Q: The target is a MoaD/ThiS family protein from a Thermoprotei archaeon.

Target sequence: MIVNDSSMRLYVRFYARIKEEMGREAVNLNVKGSAMNIIDLLRILSKDKKMRKGTLIDYYLQGKLLIAVNEEIIRRNEEGKLILKDGDIIDIMPLPSGG

Starting binder: SLSMGNLSDEGLKILQVVYRNMRAKSKKAKETGSESSGIIDKFVAARQDILQNAKDAKEARAMAEKFLREQGIDPAALDKPLEPPQ

Modelled complex:
């Protein structure tokens, strides 16, 4: 029996230092359930995966990530507000700290 | 506009256009089997440089134009407004 649950397919790409430390260029996610924002996505991607100086969500909280959704760069204070939708493509890039 | 974290909406729109053009360049390089490594990294570095050193949107635009020329992209791309998909 095919279960036709509500789900969201996301394609996440990693660049430069983030790609190297995540050990992969991209991931396809199927996420079920309620609405999910960019912060929620970062927490999922951080589960059981440590990078050189912490998890991906730690890098975000330290201001070390530049995030784009469907080729639109998301302003710093809007990552928690943007609700992701099926088919979204998320690019995660490094932002040099201290500068 | 101001330094990191304070760049005006106009300055941020300039950087968004640069990003879209660098994405297009990266996509084309992958499609043709050309070297695509580091293309987006160059955009990240240029964005940081502009955010740290541009005093206002006019200077940010000048820096973006210089960067685009260095990437082989016609700076006239900055004259095209961003439109949401319909």
């Amino acid at each position: 029996m095919i279960v036709n649950d509500s789900s969201m397919r996301l394609y996440v790409r990693f660049y430069a230092r983030i790609k190297e430390e995540m050990g992969r260029e991209a991931v396809n996610l199927n996420v079920k359930g309620s609405a999910m924002n960019i912060i929620d996505l970062l927490r999922i991607l951080s589960k059981d995966k440590k990078m050189r100086k912490g998890t991906l969500i730690d890098y975000y909280l330290q201001g070390k990530l530049l995030i784009a959704v469907n080729e639109e760069i998301i302003r710093r204070n809007e990552e928690g507000k943007l609700i992701l939708k099926d088919g979204d493509i998320i690019d995660i890039m490094p932002l040099p700290s201290g500068g | 506009s101001l330094s990191m974290g304070n760049l005006s909406d106009e300055g941020l729109k300039i950087l968004q256009v640069v990003y879209r053009n660098m994405r297009a360049k990266s996509k084309k390089a992958k499609e043709t089997g050309s070297e695509s490594s580091g293309i987006i990294d160059k955009f990240v570095a240029a964005r940081q440089d502009i955010l740290q050193n541009a005093k206002d949107a006019k200077e940010a635009r000048a820096m973006a134009e210089k960067f685009l020329r260095e990437q082989g992209i016609d700076p006239a791309a900055l004259d095209k407004p961003l439109e949401p998909p319909q």

A: Every structure and binding outcome here comes from computation, not experiment.

Q: The first trial is Q52N, in the binder's second helix, where Gln52 only grazes target Gly99. Describe the predicted binding consequence.

A: None. Asn52 makes no lasting contact, and there was probably little to lose. The starting design remains the incumbent, the best so far.

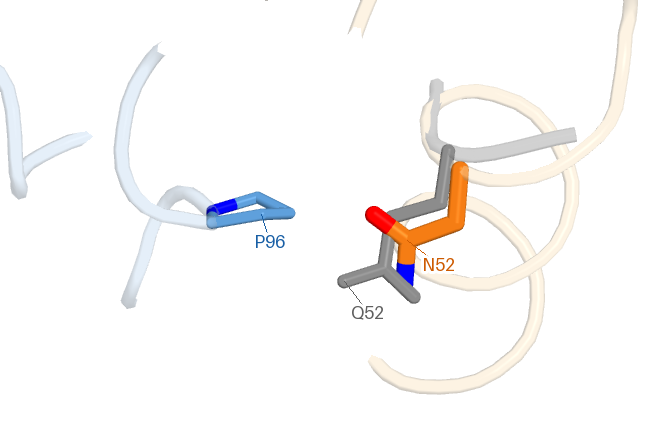
Q52N near target Pro96, with the old binder laid onto the new pose; close-ups show old side chains gray, new ones orange and target residues blue. These views use one predicted model apiece and draw its polar contacts as dashes; the text counts only contacts that most of the models share.

Q: Next come D9E, V44S and Q48L. Asp9, in the binder's first helix, forms a salt bridge with target Arg75. In its second helix, Val44 rests on target Met93 and Pro96, and Gln48 on Pro96. Is this a predicted gain in affinity?

A: No, predicted affinity falls, and the binder's placement becomes uncertain. Serine may suit valine's nonpolar patch poorly, but any of the edits could be responsible.

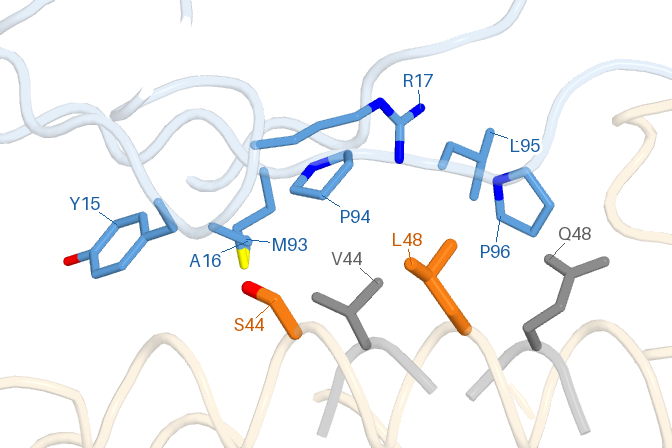
V44S and Q48L near target Met93, Pro94 and Pro96.

Q: Take M4E, Y19F and I40L. Binder Met4, in a loop, has no stable contact. Binder Tyr19 lies against target Ala68, Glu71, Ile73 and Met93 and hydrogen-bonds to Asp91, while binder Ile40 touches target Tyr15 and Met93. Is this variant predicted to bind more tightly than the incumbent?

A: No, about as tightly, so it is set aside. Glu4 stays unengaged, Phe19 and Leu40 keep the same packing partners, and binder Gln16 adds packing on target Ile73. The hydrogen bond to Asp91 disappears, suggesting that the ring matters more than its hydroxyl.

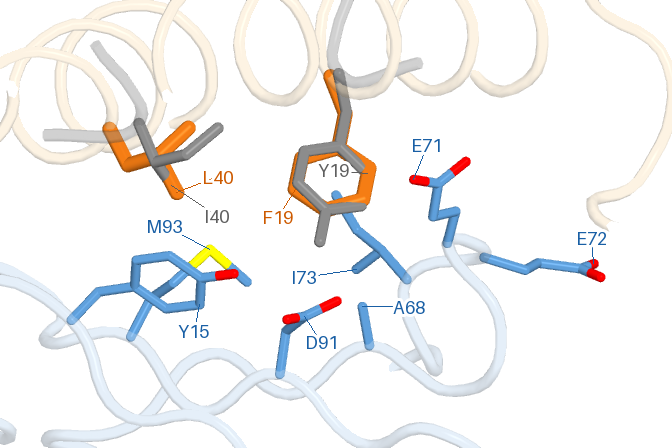
Y19F and I40L among target Tyr15, Ala68, Ile73, Asp91 and Met93.

Q: Now I40L is paired with Q16K. Binder Gln16, in the first helix, hydrogen-bonds to the backbone of target Glu71 and Ile73 and leans on Glu72. What is the predicted consequence?

A: A decline, with no dependable binding arrangement. I40L was tolerated in the previous combination, so suspicion falls on Q16K. Glutamine's amide can both donate and accept hydrogen bonds, whereas lysine's side chain only donates.

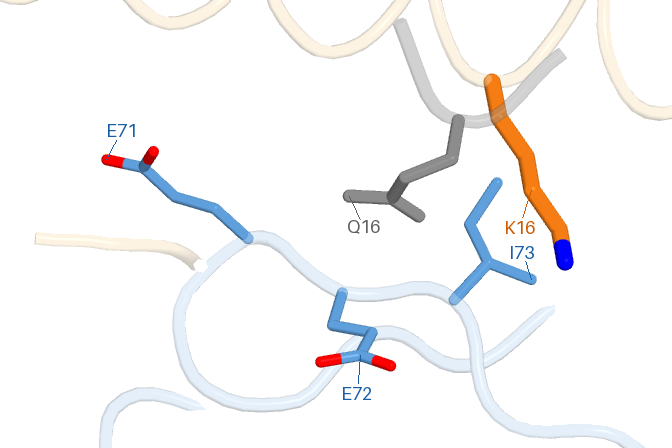
Q16K beside target Glu71, Glu72 and Ile73.

Q: Binder Arg23, also in the first helix, hydrogen-bonds to target Tyr15, touches Glu71 and sits near the like-charged Arg13. Is R23K predicted to raise affinity?

A: No, it lowers predicted affinity and leaves the docking unresolved. The charge is unchanged, so the site probably depends on arginine's reach and its broad hydrogen-bonding head.

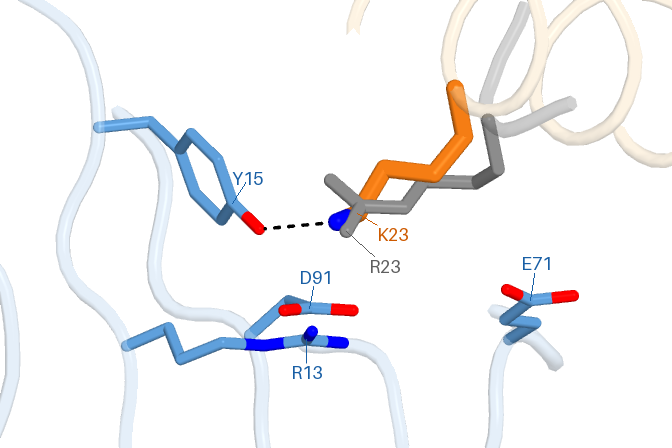
R23K among target Arg13, Tyr15, Glu71 and Asp91.

Q: Consider G5E and R47K. Binder Gly5 is a loop residue without a regular partner, and Arg47, in the second helix, lies on target Leu66. Does this variant bind more tightly in the model?

A: Yes, far more tightly, and it becomes the incumbent. Glu5 meets target Arg76. Lys47 packs against target Leu66 and Leu95 and hydrogen-bonds to the backbone of Pro94.

The whole binder shifts. Its Met4 reaches target Leu95, its Leu12 reaches Ile73, and its Asp41 forms a salt bridge with Lys19. Meanwhile, binder Ile40 leaves target Met93 and binder Phe43 leaves Ile73. Slimmer lysine may allow this new seating, but the two edits cannot be separated.

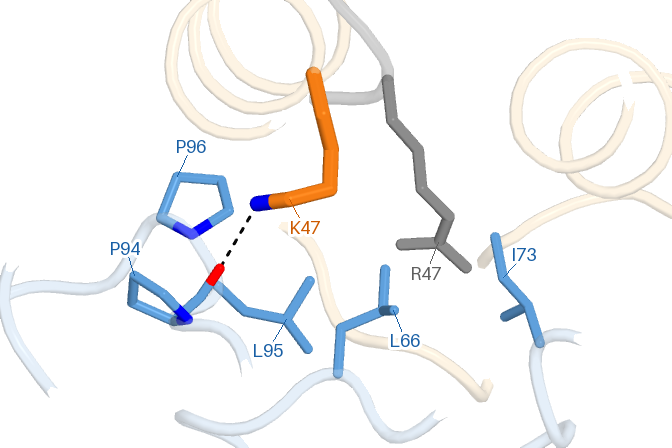
R47K with target Leu66, Pro94 and Leu95.

Q: Binder Gln48 still touches target Pro96. What is the predicted effect of Q48M?

A: None. Met48 touches target Leu95 as well as Pro96, but extra nonpolar contact here apparently adds little. The incumbent stays.

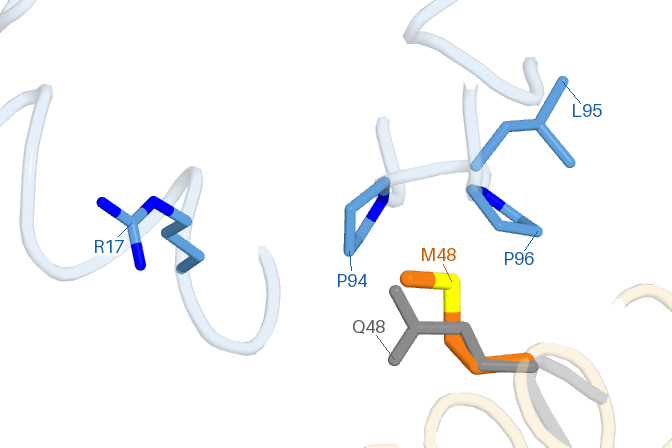
Q48M near target Leu95 and Pro96.

Q: What about Q16W with Q52M? Binder Gln16 retains its hydrogen bonds to the target backbone, and binder Gln52 now rests on target Pro96. Does predicted affinity improve?

A: No, it drops sharply, and no convincing complex emerges. Bulky tryptophan probably cannot reproduce the amide's bonds, though Q52M may contribute.

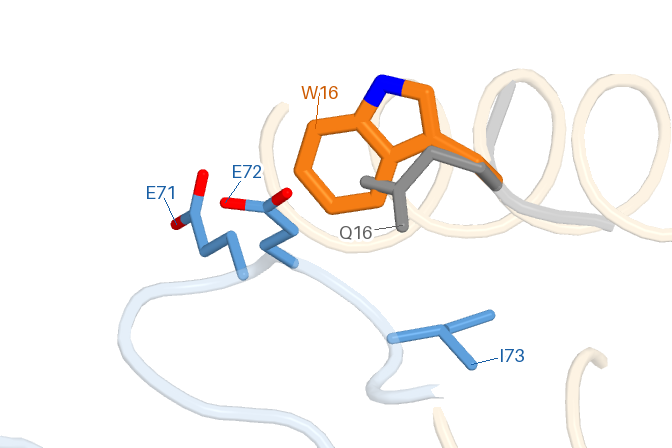
Q16W by target Glu71, Glu72 and Ile73, with the variant laid onto the earlier design's pose.

Q: Binder Phe43, in the second helix, now sits against target Met93. Is F43Y expected to bind more tightly than the incumbent?

A: No, less tightly. Tyr43 keeps that contact, but binder Lys27 loses a salt bridge with target Glu71. The added hydroxyl may fit poorly in these nonpolar surroundings and nudge the binder.

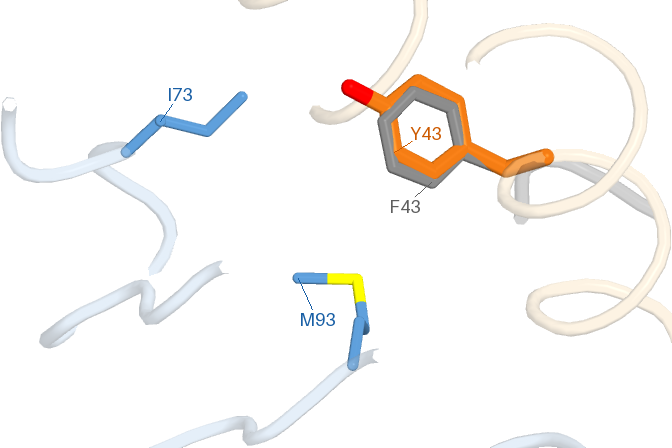
F43Y near target Ile73 and Met93.

Q: D9W, Y19E and R23Y all alter the binder's first helix. Asp9 pairs with target Arg75, Tyr19 covers the patch around target Ala68 and Ile73, and Arg23 now also forms a salt bridge with target Asp91. Sum up the predicted consequence.

A: A steep decline, without a credible docked structure. Two salt bridges become impossible, and a negative charge replaces a ring near target Glu71 and Asp91. Any of these could do the damage.

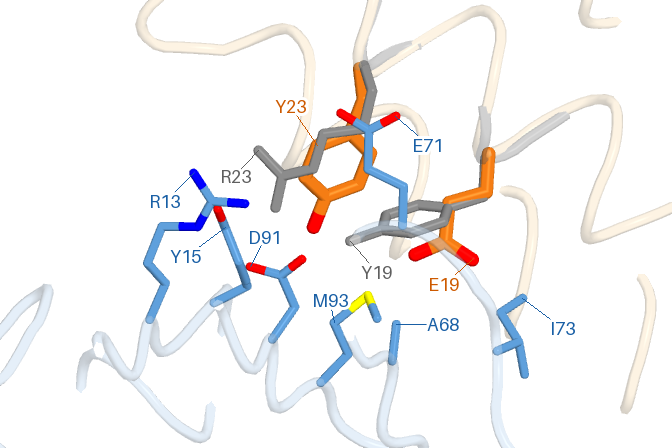
Y19E and R23Y near target Tyr15, Glu71, Asp91 and Met93, with the variant laid onto the earlier design's pose.

Q: The next trial combines E5V, D9Y and R23F. Binder Glu5 touches target Arg76, while binder Asp9 and Arg23 pair with target Arg75 and Asp91. Is a gain in affinity predicted?

A: No, a large loss, and the binder's position is unclear. Each edit removes a charge facing an opposite one, which plausibly explains the result without singling out a culprit.

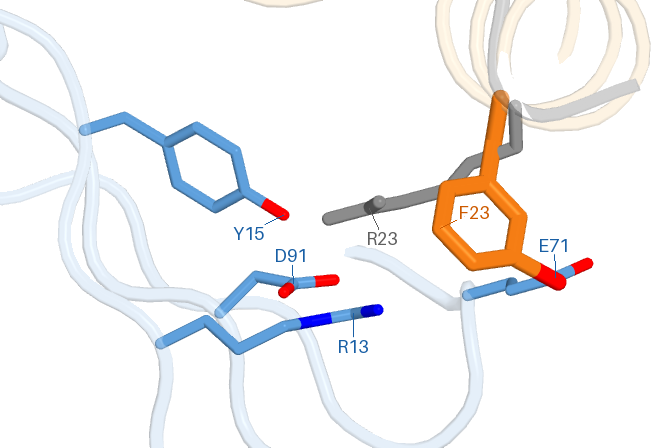
R23F among target Arg13, Tyr15, Glu71 and Asp91.

Q: Take S1Y, E5Q and Q16Y. The binder's terminal Ser1 has no consistent contact, its Glu5 lies on target Arg76, and its Gln16 bonds to the backbone of target Glu71 and Ile73. Is modelled binding tighter?

A: No, much weaker, with no trustworthy placement. Lysine, tryptophan and tyrosine at binder position 16 have all accompanied losses. That points to a need for glutamine, although each came with other edits.

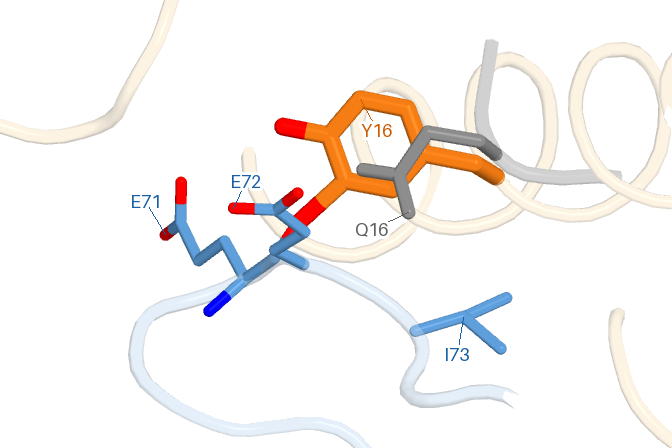
Q16Y beside target Glu71, Glu72 and Ile73.

Q: Now L15F and F43M. Leu15, in the binder's first helix, just brushes target Ile73, and binder Phe43 rests on target Met93. Briefly, what is the predicted effect?

A: A large decline. Phe15 still only skims Ile73, and Met43 hardly reaches Met93. Binder Gln16 gains packing on Ile73, but binder Lys47 loses its bond to the target's Pro94 backbone. Flexible methionine may brace the interface less well than a ring, though L15F could share the blame.

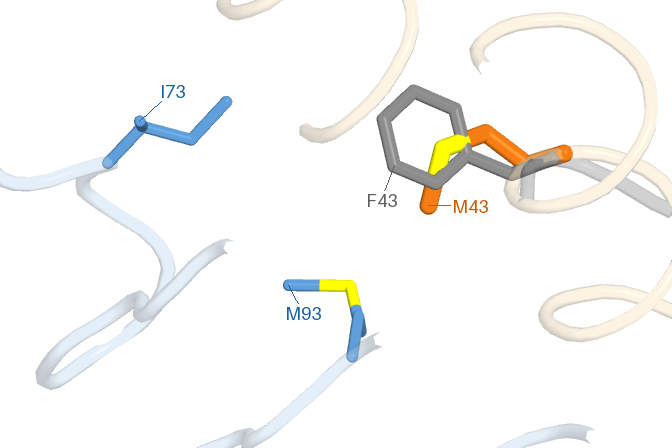
F43M near target Ile73 and Met93.

Q: S8L comes with F43Y. Ser8, in the loop before the binder's first helix, hydrogen-bonds through its backbone to target Arg75, and binder Phe43 contacts target Met93. Does the pair raise predicted affinity?

A: No, it lowers it greatly, and the docking becomes unreliable. F43Y alone cost less, so S8L appears to add harm. Leucine has the same backbone atoms but may reshape the loop, since serine often caps the start of a helix.

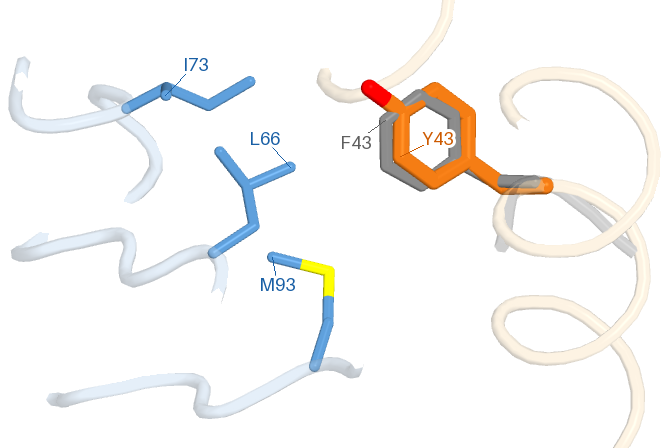
F43Y with target Leu66, Ile73 and Met93.

Q: Ile40, in the binder's second helix, now touches only target Tyr15. Is I40M predicted to bind more tightly than the incumbent?

A: Yes, more tightly, and it takes over as incumbent. Met40 still lies on Tyr15, so the direct contact does not explain the gain. Binder Arg23 gives up its hydrogen bond to Tyr15 and forms a salt bridge with target Glu71. Binder Arg20 bonds to Glu71's backbone, and binder Pro85 meets target Glu72. Unbranched methionine may let these neighbors settle differently.

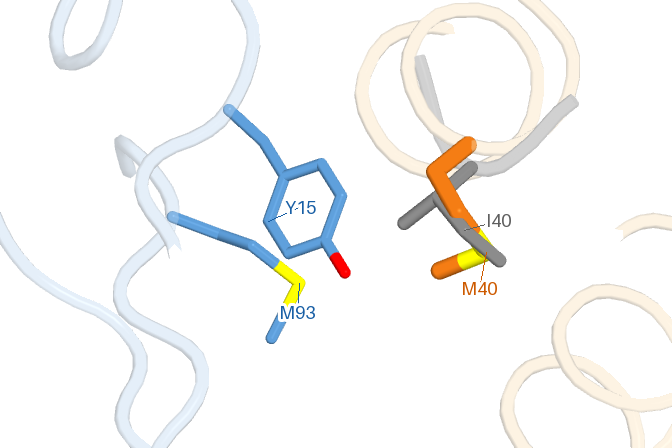
I40M near target Tyr15 and Met93.

Q: Consider G38A, Q48D and D56N. Binder Gly38, in the second helix, and Asp56, in a loop, make no sustained target contact. Binder Gln48 touches target Pro96. Give the predicted consequence.

A: Improvement. This variant becomes the incumbent. Asp48 keeps Pro96 and adds a salt bridge with target Arg17, although binder Asp41 loses its contacts with target Ala16 and Lys19. Ala38 and Asn56 remain unengaged. The new charge pair is a plausible cause, but alanine may also steady the helix, and no edit is isolated.

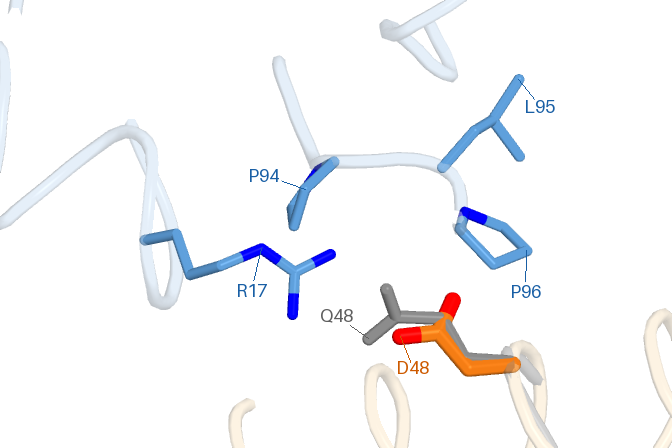
Q48D with target Arg17 and Pro96.

Q: Which design is best overall?

A: That last variant, carrying G5E, G38A, I40M, R47K, Q48D and D56N. Its interface is modelled with confidence, and its predicted binding is far better than the starting design's.

Final binder: SLSMENLSDEGLKILQVVYRNMRAKSKKAKETGSESSAIMDKFVAAKDDILQNAKNAKEARAMAEKFLREQGIDPAALDKPLEPPQ

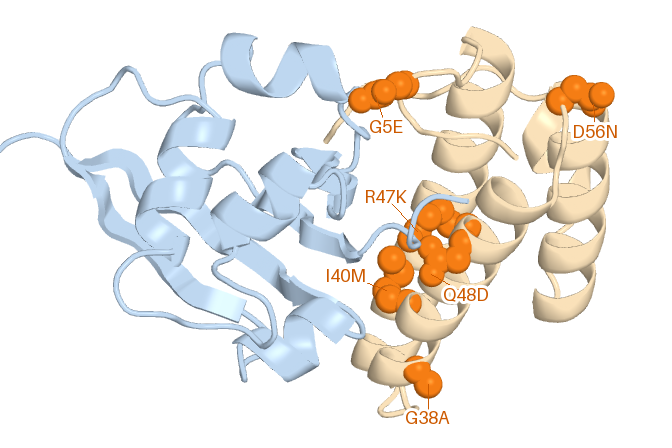
The whole final complex, with the target pale blue, the binder pale orange and side chains that differ from the start as orange spheres.

Q: What does this target want from a binder?

A: Along the binder's first helix, the predictions favor polar groups matched to the target's loop from Glu71 to Arg75. Binder Asp9 pairs with Arg75, binder Gln16 bonds to the loop's backbone, and binder Arg23 and Lys27 pair with Glu71. Between these, an aromatic ring at binder position 19 covers target Ala68, Ile73 and Met93, with its hydroxyl apparently optional.

Along the second helix, they favor nonpolar packing, with binder Met40 on target Tyr15 and binder Phe43 and Val44 on target Met93. Binder Lys47 reaches the target's Pro94 backbone, and binder Asp48 complements target Arg17, though both arrived alongside other edits.

The clearest things to avoid are lysine at binder position 23 and tyrosine at 43, each predicted to weaken binding on its own. Combined edits also argue against replacing binder Ser8, Asp9 or Gln16, putting an aromatic ring at 23, or giving up the ring at 19 or 43.